The target was glutathione peroxidase, with this sequence: MWMSCSNKANRVSSAPAPGTGANTGTAADPKKASEMFYSFKMKSIDGTEIDFNRFRGKKVLLVNTASKCGYTPQYKQLEELHQKMGDKLVILGFPANNFLRQEPGTNQEIAEFCQKNYGVTFQMFEKISVKGDDQHPLYKFLSDKSLNGWNDQEPTWNFCKYLVDENGNLVKFFKSGAEPMGEEILSAVQ

The starting design was a 65-residue minibinder: MEYTREYFYEKIEEIRQLKNDLNFKKALDEIPDVLNEAEKFGDKEIFEKLKALYFEIREEDEKHR

Predicted complex (target, then binder):
């Protein structure tokens, strides 16, 4: 017999629980989370406004980046992945100085670095903070399960990655060491 | 928090062994988590040792590439 006496019908054991989530729509509501994701408008590294609404229907890989990190060579594989996936995957790069100050340059210096050293053509953004008191609202969303419906994982270093699926659901987090062209990421984005 | 100074010294030695074995990728993959733990622990000396070790390993890795 279940402990739940509130109204029993139904929770098969633990958890039939068909419908359990239905009665608490705020933190676990996938439609609210996906619409919040698509509601972001952020400046590209060259100052142009990018409306995330245009990413509907595509997988989105969000990466916090740095120019002076041991993982900075991952830019090459991120560009390879961008070219391989075409219009099925959007890669978004967010320069961040949070981890040992490994992204100290101006947006212009960062943009020049990415183009000259790695030929980056996927979307780069203006430098933001990805953790702490000045964390950008996008990264607050990505790291707060009550907003994104999935996880509370913050970036732990440069080149952490989040994957949003074609419906706007946050579904994966990848640690910095996960190679963009490695099996883990390829299987998740293909 | 249950971190101790002994825990961090063991992690530092473990990472140094990975460097000595030329396993730079694994060493560089482990340091960020340990640095974050050291920051939460609040021991500045341990944090600076890990930071110095990180940059030492990066320099060695770049020489071998």
């Amino acid at each position: 017999m279940w402990m739940s006496c509130s109204n029993k019908a139904n929770r098969v054991s633990s958890a039939p629980a068909p419908g359990t989530g239905a009665n608490t729509g705020t933190a676990a509501d996938p439609k609210k989370a996906s619409e919040m994701f698509y509601s972001f408008k952020m400046k590209s590294i060259d100052g142009t406004e990018i409306d995330f609404n245009r990413f509907r229907g595509k997988k989105v890989l969000l990466v916090n980046t740095a120019s002076k990190c041991g993982y900075t060579p991952q830019y090459k594989q991120l560009e390879e992945l961008h070219q391989k996936m075409g219009d099925k995957l959007v890669i978004l790069g967010f320069p961040a100085n949070n981890f040992l100050r490994q992204e100290p340059g101006t947006n212009q210096e960062i943009a020049e670095f990415c183009q000259k050293n790695y030929g980056v053509t996927f979307q780069m953004f203006e430098k933001i903070s990805v953790k702490g008191d000045d964390q950008h609202p996008l990264y607050k969303f990505l790291s707060d399960k009550s907003l994104n419906g999935w996880n509370d994982q913050e970036p732990t270093w440069n080149f952490c990655k989040y994957l949003v699926d074609e419906n706007g659901n946050l579904v994966k987090f990848f640690k910095s060491g996960a190679e963009p062209m490695g099996e883990e990421i390829l299987s998740a984005v293909q | 928090m249950e971190y101790t100074r002994e825990y961090f010294y063991e992690k530092i030695e473990e990472i140094r062994q990975l460097k000595n074995d030329l396993n730079f990728k694994k060493a560089l993959d482990e340091i960020p988590d340990v640095l974050n733990e050291a920051e939460k622990f609040g021991d500045k000396e341990i944090f600076e040792k890990l930071k110095a070790l990180y940059f030492e390993i990066r320099e060695e890795d770049e020489k071998h590439r």

The site lay mostly on target loops. From the binder's second helix, Pro32 and Leu35 rested against target Trp157, while Lys25, Asp33 and Glu39 formed salt bridges with target Glu179, Lys175 and Lys131, respectively. From the third helix, Phe47, Lys51, Tyr54 and Phe55 gathered around target Leu100, and Arg58 reached target Lys68, Cys69 and Gln102. Every structure and binding outcome here came from computation rather than experiment. Each new design was compared with the reference, meaning the best design up to that point.

Carrying p.Glu10Lys and p.Arg58Lys, the first design was predicted to be a weaker binder than the starting reference. Binder Glu10, on the first helix, had no persistent contact with the target, whereas Arg58 had hydrogen-bonded to the target's Lys68 backbone and to Gln102. The variant could not be placed reliably, so its contacts were unknown and the effects of the two mutations could not be separated.

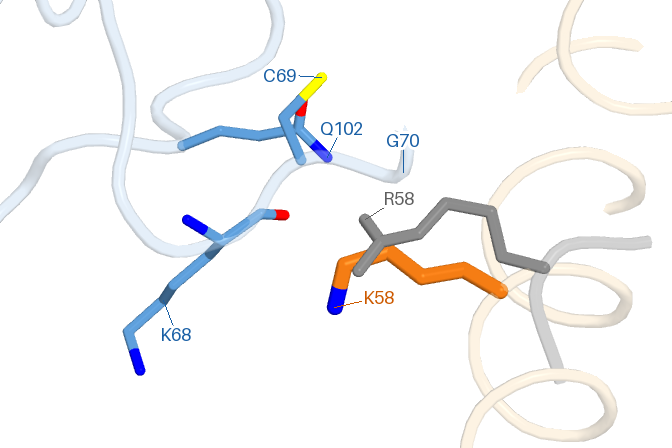
The p.Arg58Lys mutation, with the old side chain in gray, the new one in orange, and target Lys68, Cys69, Gly70 and Gln102 in blue. Each close-up shows one of several predicted models, with close polar atoms joined by dashes; some don't hold up in repeat predictions, and the text doesn't count them.

The computed outcome of p.Asn36Tyr for engagement of the target was an improvement. On the second helix, Asn36 had hydrogen-bonded to the backbone of target Thr156. Tyrosine instead lay against target Thr156 and Glu154 and hydrogen-bonded to the latter. Its longer reach and broad ring probably outweighed the loss of the bond between binder Arg58 and target Gln102. This design became the reference.

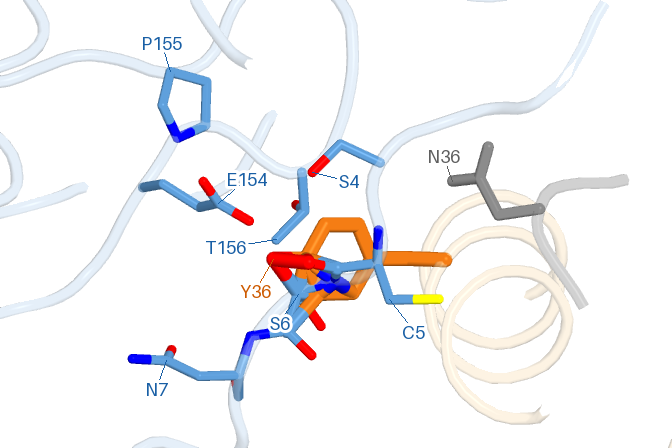
The p.Asn36Tyr mutation near target Glu154, Pro155 and Thr156.

The mutation p.Arg58Tyr weakened predicted binding to the target. The ring lay against target Cys69 and Gly70, but arginine's hydrogen bond to the target Lys68 backbone disappeared and the binder shifted. Here, added packing apparently did not repay the lost polar contact, and Arg58 stayed.

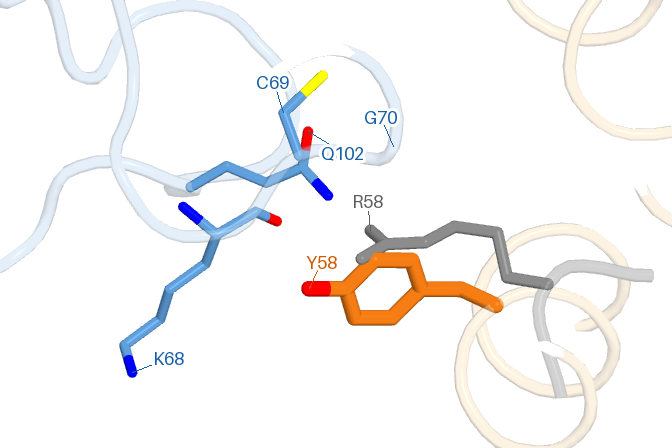
The p.Arg58Tyr mutation beside target Lys68, Cys69, Gly70 and Gln102.

The p.Leu28Phe variant's modelled affinity, compared with that of the reference, was much higher. Leu28, on the second helix, had only grazed target Tyr71. Phenylalanine settled against target Gly70 and Tyr71 and made a backbone hydrogen bond with Tyr71. Glycine leaves the neighboring backbone exposed, which plausibly suited a flat ring.

The binder also shifted. Its Asp29 and Tyr54 gained backbone-involving hydrogen bonds with target Tyr71 and Gly70, respectively, and its Lys25 regained the salt bridge to target Glu179, while its Tyr36 let go of target Glu154 and Thr156. The benefit may therefore have extended beyond the ring itself. The mutation was carried forward alongside p.Asn36Tyr.

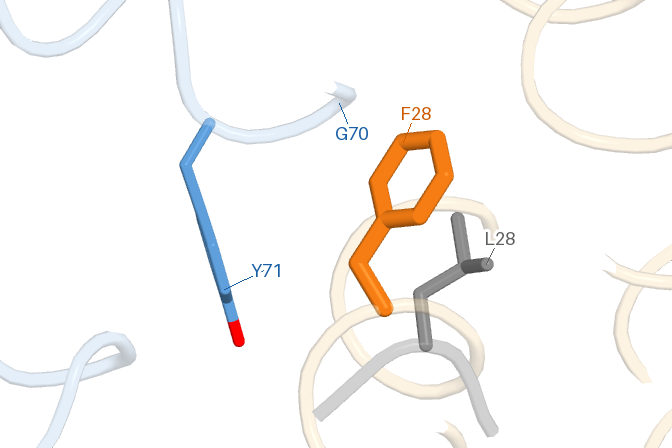
The p.Leu28Phe mutation beside target Gly70 and Tyr71.

Next came p.Arg58Tyr on this new reference, a design that roughly matched it in predicted binding. Tyrosine again lacked the hydrogen bond to target Lys68, but kept arginine's packing against Lys68 and Cys69. Binder Phe55 gained contact with target Gln102 as binder Tyr54 lost contact with target Leu100. The mutation was not kept, though it suggested that the cost of a substitution can depend on the surrounding pose.

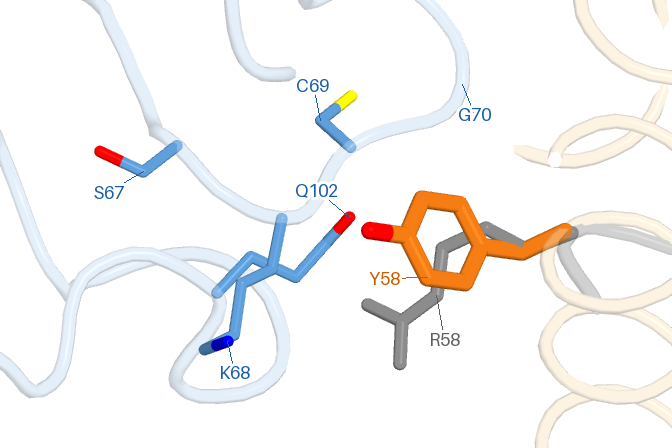
The p.Arg58Tyr mutation with target Ser67, Lys68, Cys69, Gly70 and Gln102.

Introducing p.Asp33Tyr greatly weakened computed binding. Asp33, on the second helix, had formed a salt bridge with target Lys175, whereas tyrosine merely leaned on that lysine. A neutral ring cannot supply a complementary charge, which was the likely reason for the loss. The reference kept its aspartate.

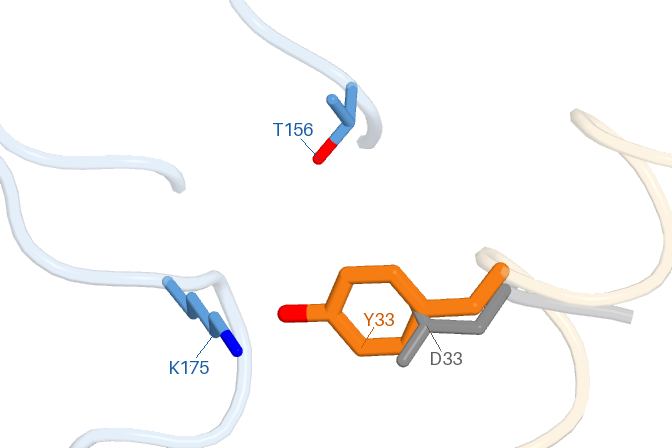
The p.Asp33Tyr mutation near target Thr156 and Lys175.

Carrying p.Tyr9Leu and p.Pro32Ser, the binder was expected to be stronger than the reference. Position 9, on the first helix, made no lasting target contact with either side chain, and Ser32 rested on target Trp157 as proline had. Nearby, binder Tyr36 recovered its packing against target Glu154 and Thr156 and its hydrogen bond to Glu154. Removing a proline may have relaxed the second helix, but neither mutation was tested alone, so neither could take the credit. Both entered the reference.

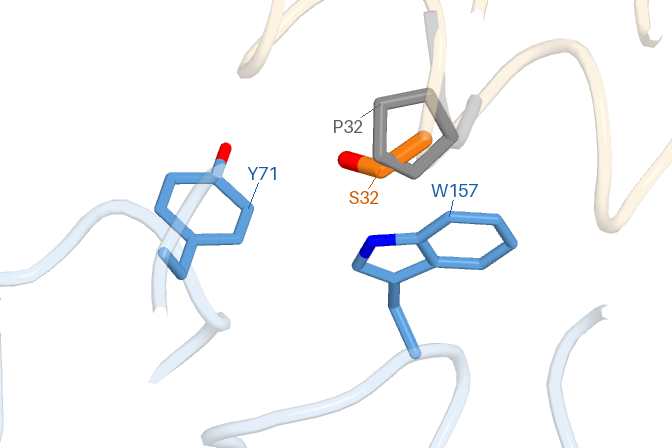
The p.Pro32Ser mutation with target Tyr71 and Trp157.

The predicted outcome of p.Asp29Pro with p.Phe55Tyr was a large loss of engagement. Binder Asp29 had made hydrogen bonds with target Tyr71, which proline scarcely reached. Binder Phe55 had rested on target Leu100, while tyrosine only brushed Leu100 and Gln102. Although binder Ser32 gained a hydrogen bond to target Trp157, binder Phe28 lost its bond to Tyr71 and binder Lys25 lost contacts with target Gly177 and Glu179. Proline may have distorted the helix, but either mutation could have contributed, and both were dropped.

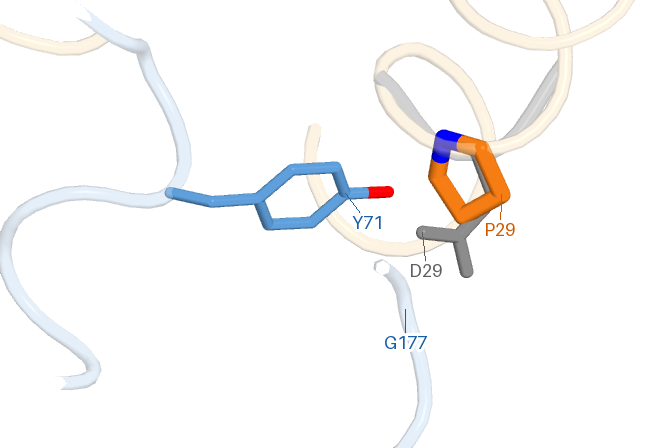
The p.Asp29Pro mutation near target Tyr71 and Gly177.

Together, p.Ser32Glu and p.Tyr36Asn sharply weakened modelled binding to the target. Glu32 stayed against target Trp157 and added a hydrogen bond to target Thr156, whose backbone also bonded to Asn36. However, the tyrosine's packing and its bond to target Glu154 were gone, and binder Phe47 came away from target Leu100. The new hydrogen bonds seemed a poor exchange for that surface contact, and the reference stood.

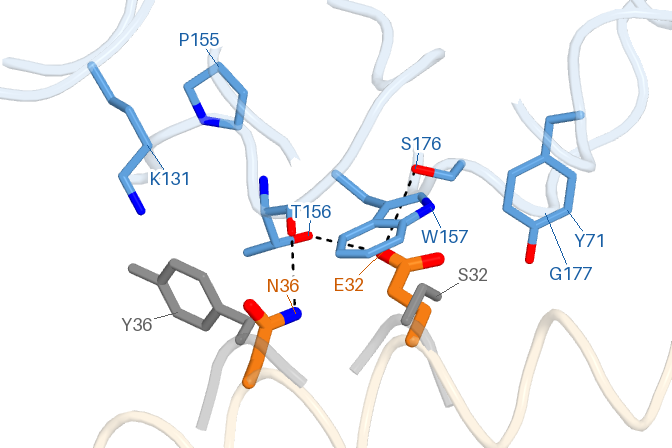
The p.Ser32Glu and p.Tyr36Asn mutations among target residues including Tyr71, Lys131, Thr156 and Trp157.

With p.Tyr36Asn alone, predicted affinity was lower than that of the reference. Asparagine hardly reached target Thr156 and offered nothing in place of the contacts with target Glu154, supporting the value of the longer aromatic side chain, which was retained. The loss was smaller than in the preceding design, implying that Glu32 had imposed a cost of its own there.

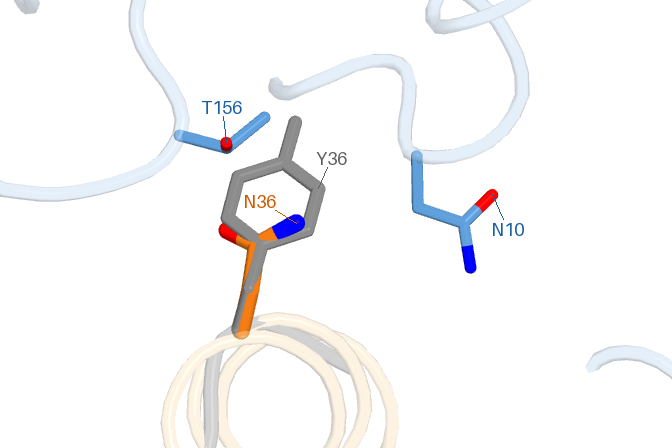
The p.Tyr36Asn mutation near target Asn10 and Thr156, with the old binder laid onto the new pose.

The next design carried p.Arg58Lys and underperformed the reference in computed binding. In this reference, Arg58 hydrogen-bonded to both the target's Lys68 backbone and its Gln102. Lysine preserved the positive charge and the packing against target Lys68 and Cys69, but made neither bond. Charge alone thus appeared unable to replace arginine's branched group of hydrogen-bond donors, and the mutation was set aside.

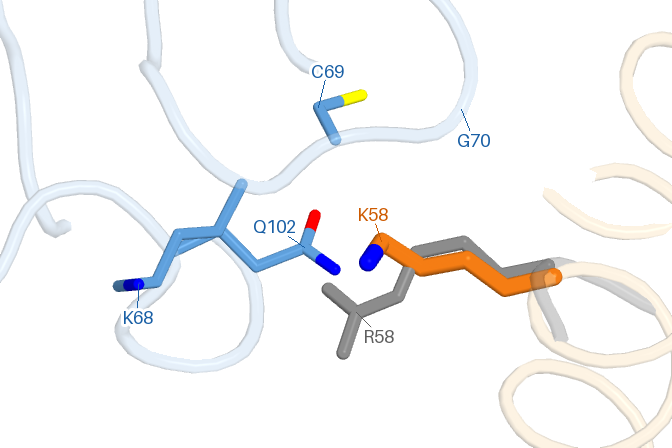
The p.Arg58Lys mutation beside target Lys68, Cys69, Gly70 and Gln102.

The mutation p.Phe28Trp greatly reduced predicted binding. Locally, tryptophan did what phenylalanine had done, lying against target Gly70 and Tyr71 and keeping the backbone hydrogen bond. On the third helix, however, binder Arg58 lost its contact with target Cys69 and its bond to target Gln102. The larger ring may have disturbed the fit farther along the same target loop, so an unchanged set of local contacts was no guarantee of a harmless mutation. Phe28 remained.

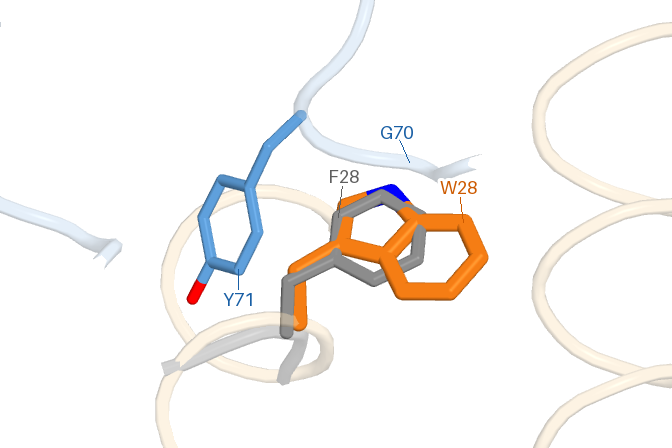
The p.Phe28Trp mutation beside target Gly70 and Tyr71.

Carrying p.Asp29Val and p.Tyr54Thr, the binder was predicted to be far weaker than the reference. Asp29 had bonded to target Tyr71, while Tyr54 had spanned target Leu100, Gln102 and Trp157 and hydrogen-bonded to Gln102 and the Gly70 backbone. Valine's side chain cannot hydrogen-bond, threonine is much shorter than tyrosine, and both branch close to the backbone, which helices tend to disfavor. These remained possible explanations only, since no dependable pose emerged. Neither mutation was kept.

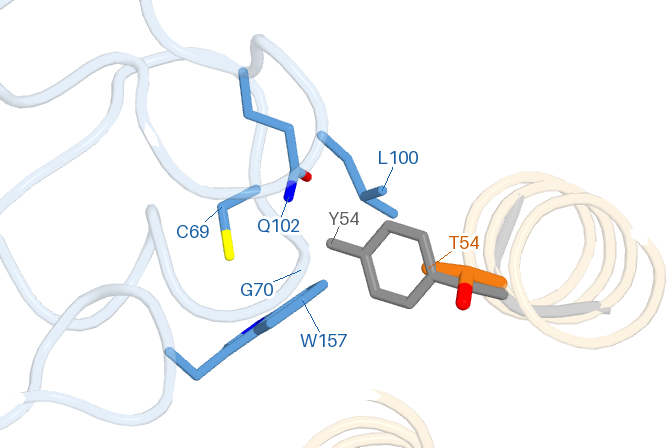
The p.Tyr54Thr mutation with target Cys69, Gly70, Leu100, Gln102 and Trp157, the variant laid onto the earlier design's pose.

The modelled outcome of p.Ser32Gln with p.Arg58Lys was a steep loss of engagement. Glutamine kept serine's contact with target Trp157 and also reached target Tyr71, while lysine again lacked arginine's hydrogen bonds. The pair fared worse than p.Arg58Lys alone, suggesting that the longer side chain at binder position 32 added a penalty, although its contacts did not reveal why. The reference was unchanged.

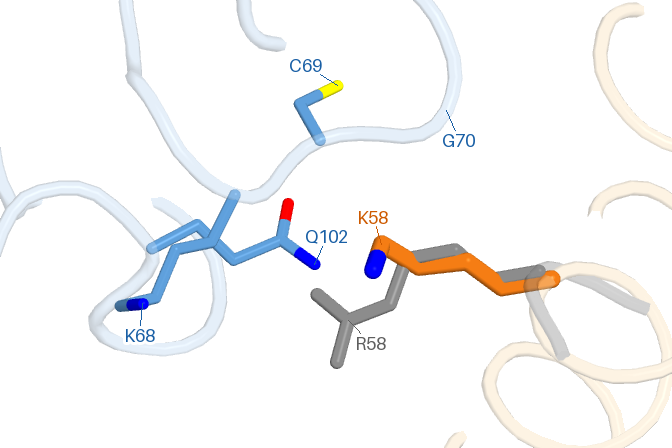
The p.Arg58Lys mutation of this pair, with target Lys68, Cys69, Gly70 and Gln102.

For the variant combining p.Phe28Trp and p.Lys51Tyr, expected affinity was far lower than that of the reference. Phe28 had covered target Gly70 and Tyr71, and Lys51 had lain against target Leu100, presumably through its hydrocarbon stem. The new complex was too uncertain for contacts to be assigned, and the pair was discarded. Because p.Phe28Trp had already been very costly alone, little could be learned about Tyr51.

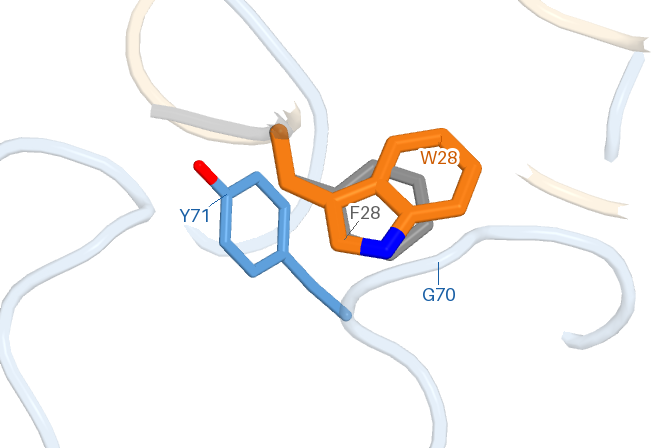
The p.Phe28Trp mutation of this pair, with target Gly70 and Tyr71.

Introducing p.Tyr54His severely weakened predicted binding. Histidine still touched target Leu100 and Trp157 and hydrogen-bonded to target Gln102, but it lost the packing against Gln102 and the bond to the target's Gly70 backbone. One helical turn away, binder Arg58 lost its packing against target Lys68 and Cys69 and its bond to Gln102. The smaller ring was probably too short to bridge these loops as tyrosine had, and it was not adopted.

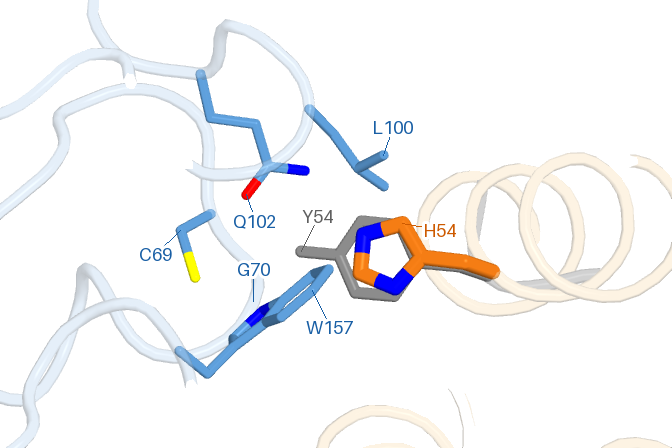
The p.Tyr54His mutation among target Cys69, Gly70, Leu100, Gln102 and Trp157.

The best design overall carried p.Tyr9Leu, p.Leu28Phe, p.Pro32Ser and p.Asn36Tyr. Its interface was modelled with confidence, and its predicted binding was far better than that of the starting design.

Its sequence was: MEYTREYFLEKIEEIRQLKNDLNFKKAFDEISDVLYEAEKFGDKEIFEKLKALYFEIREEDEKHR

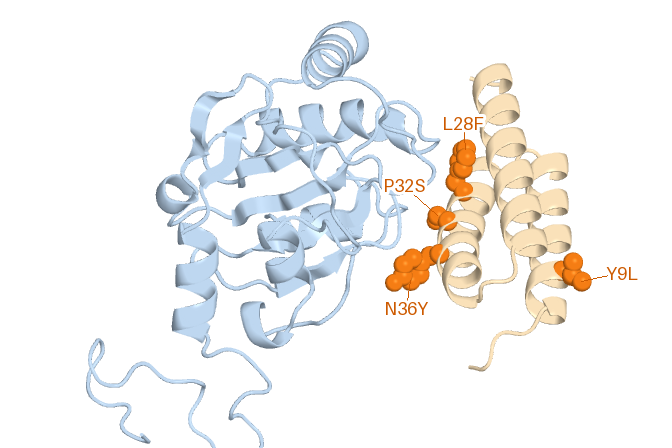
The whole final complex, with the target in pale blue, the binder in pale orange, and the side chains that differ from the start as orange spheres.

For this target, the predictions favored aromatic side chains of the appropriate size at three binder positions: phenylalanine at 28 against target Gly70 and Tyr71, tyrosine at 36 against target Glu154 and Thr156, and tyrosine at 54 linking target Gly70, Leu100, Gln102 and Trp157. They also favored specific polar partners, namely aspartate at 33 opposite target Lys175 and arginine at 58 for the target's Lys68 backbone and Gln102, although tyrosine at 58 drew level in one background. A small serine at binder position 32 and aspartate at 29 belonged to the preferred combination, but the evidence for them came from paired mutations. Binder Phe47, Lys51 and Phe55 surrounded target Leu100 in both the starting and the best design, without being tested individually.

The predictions argued against enlarging binder Phe28 to tryptophan, shortening Tyr36 or Tyr54, trading the Asp33 salt bridge for a ring, or treating lysine as equivalent to Arg58. More tentatively, they disfavored long polar side chains at position 32 and proline or valine at 29. What they rewarded was close packing against the site that left the surrounding network of hydrogen bonds and salt bridges largely intact.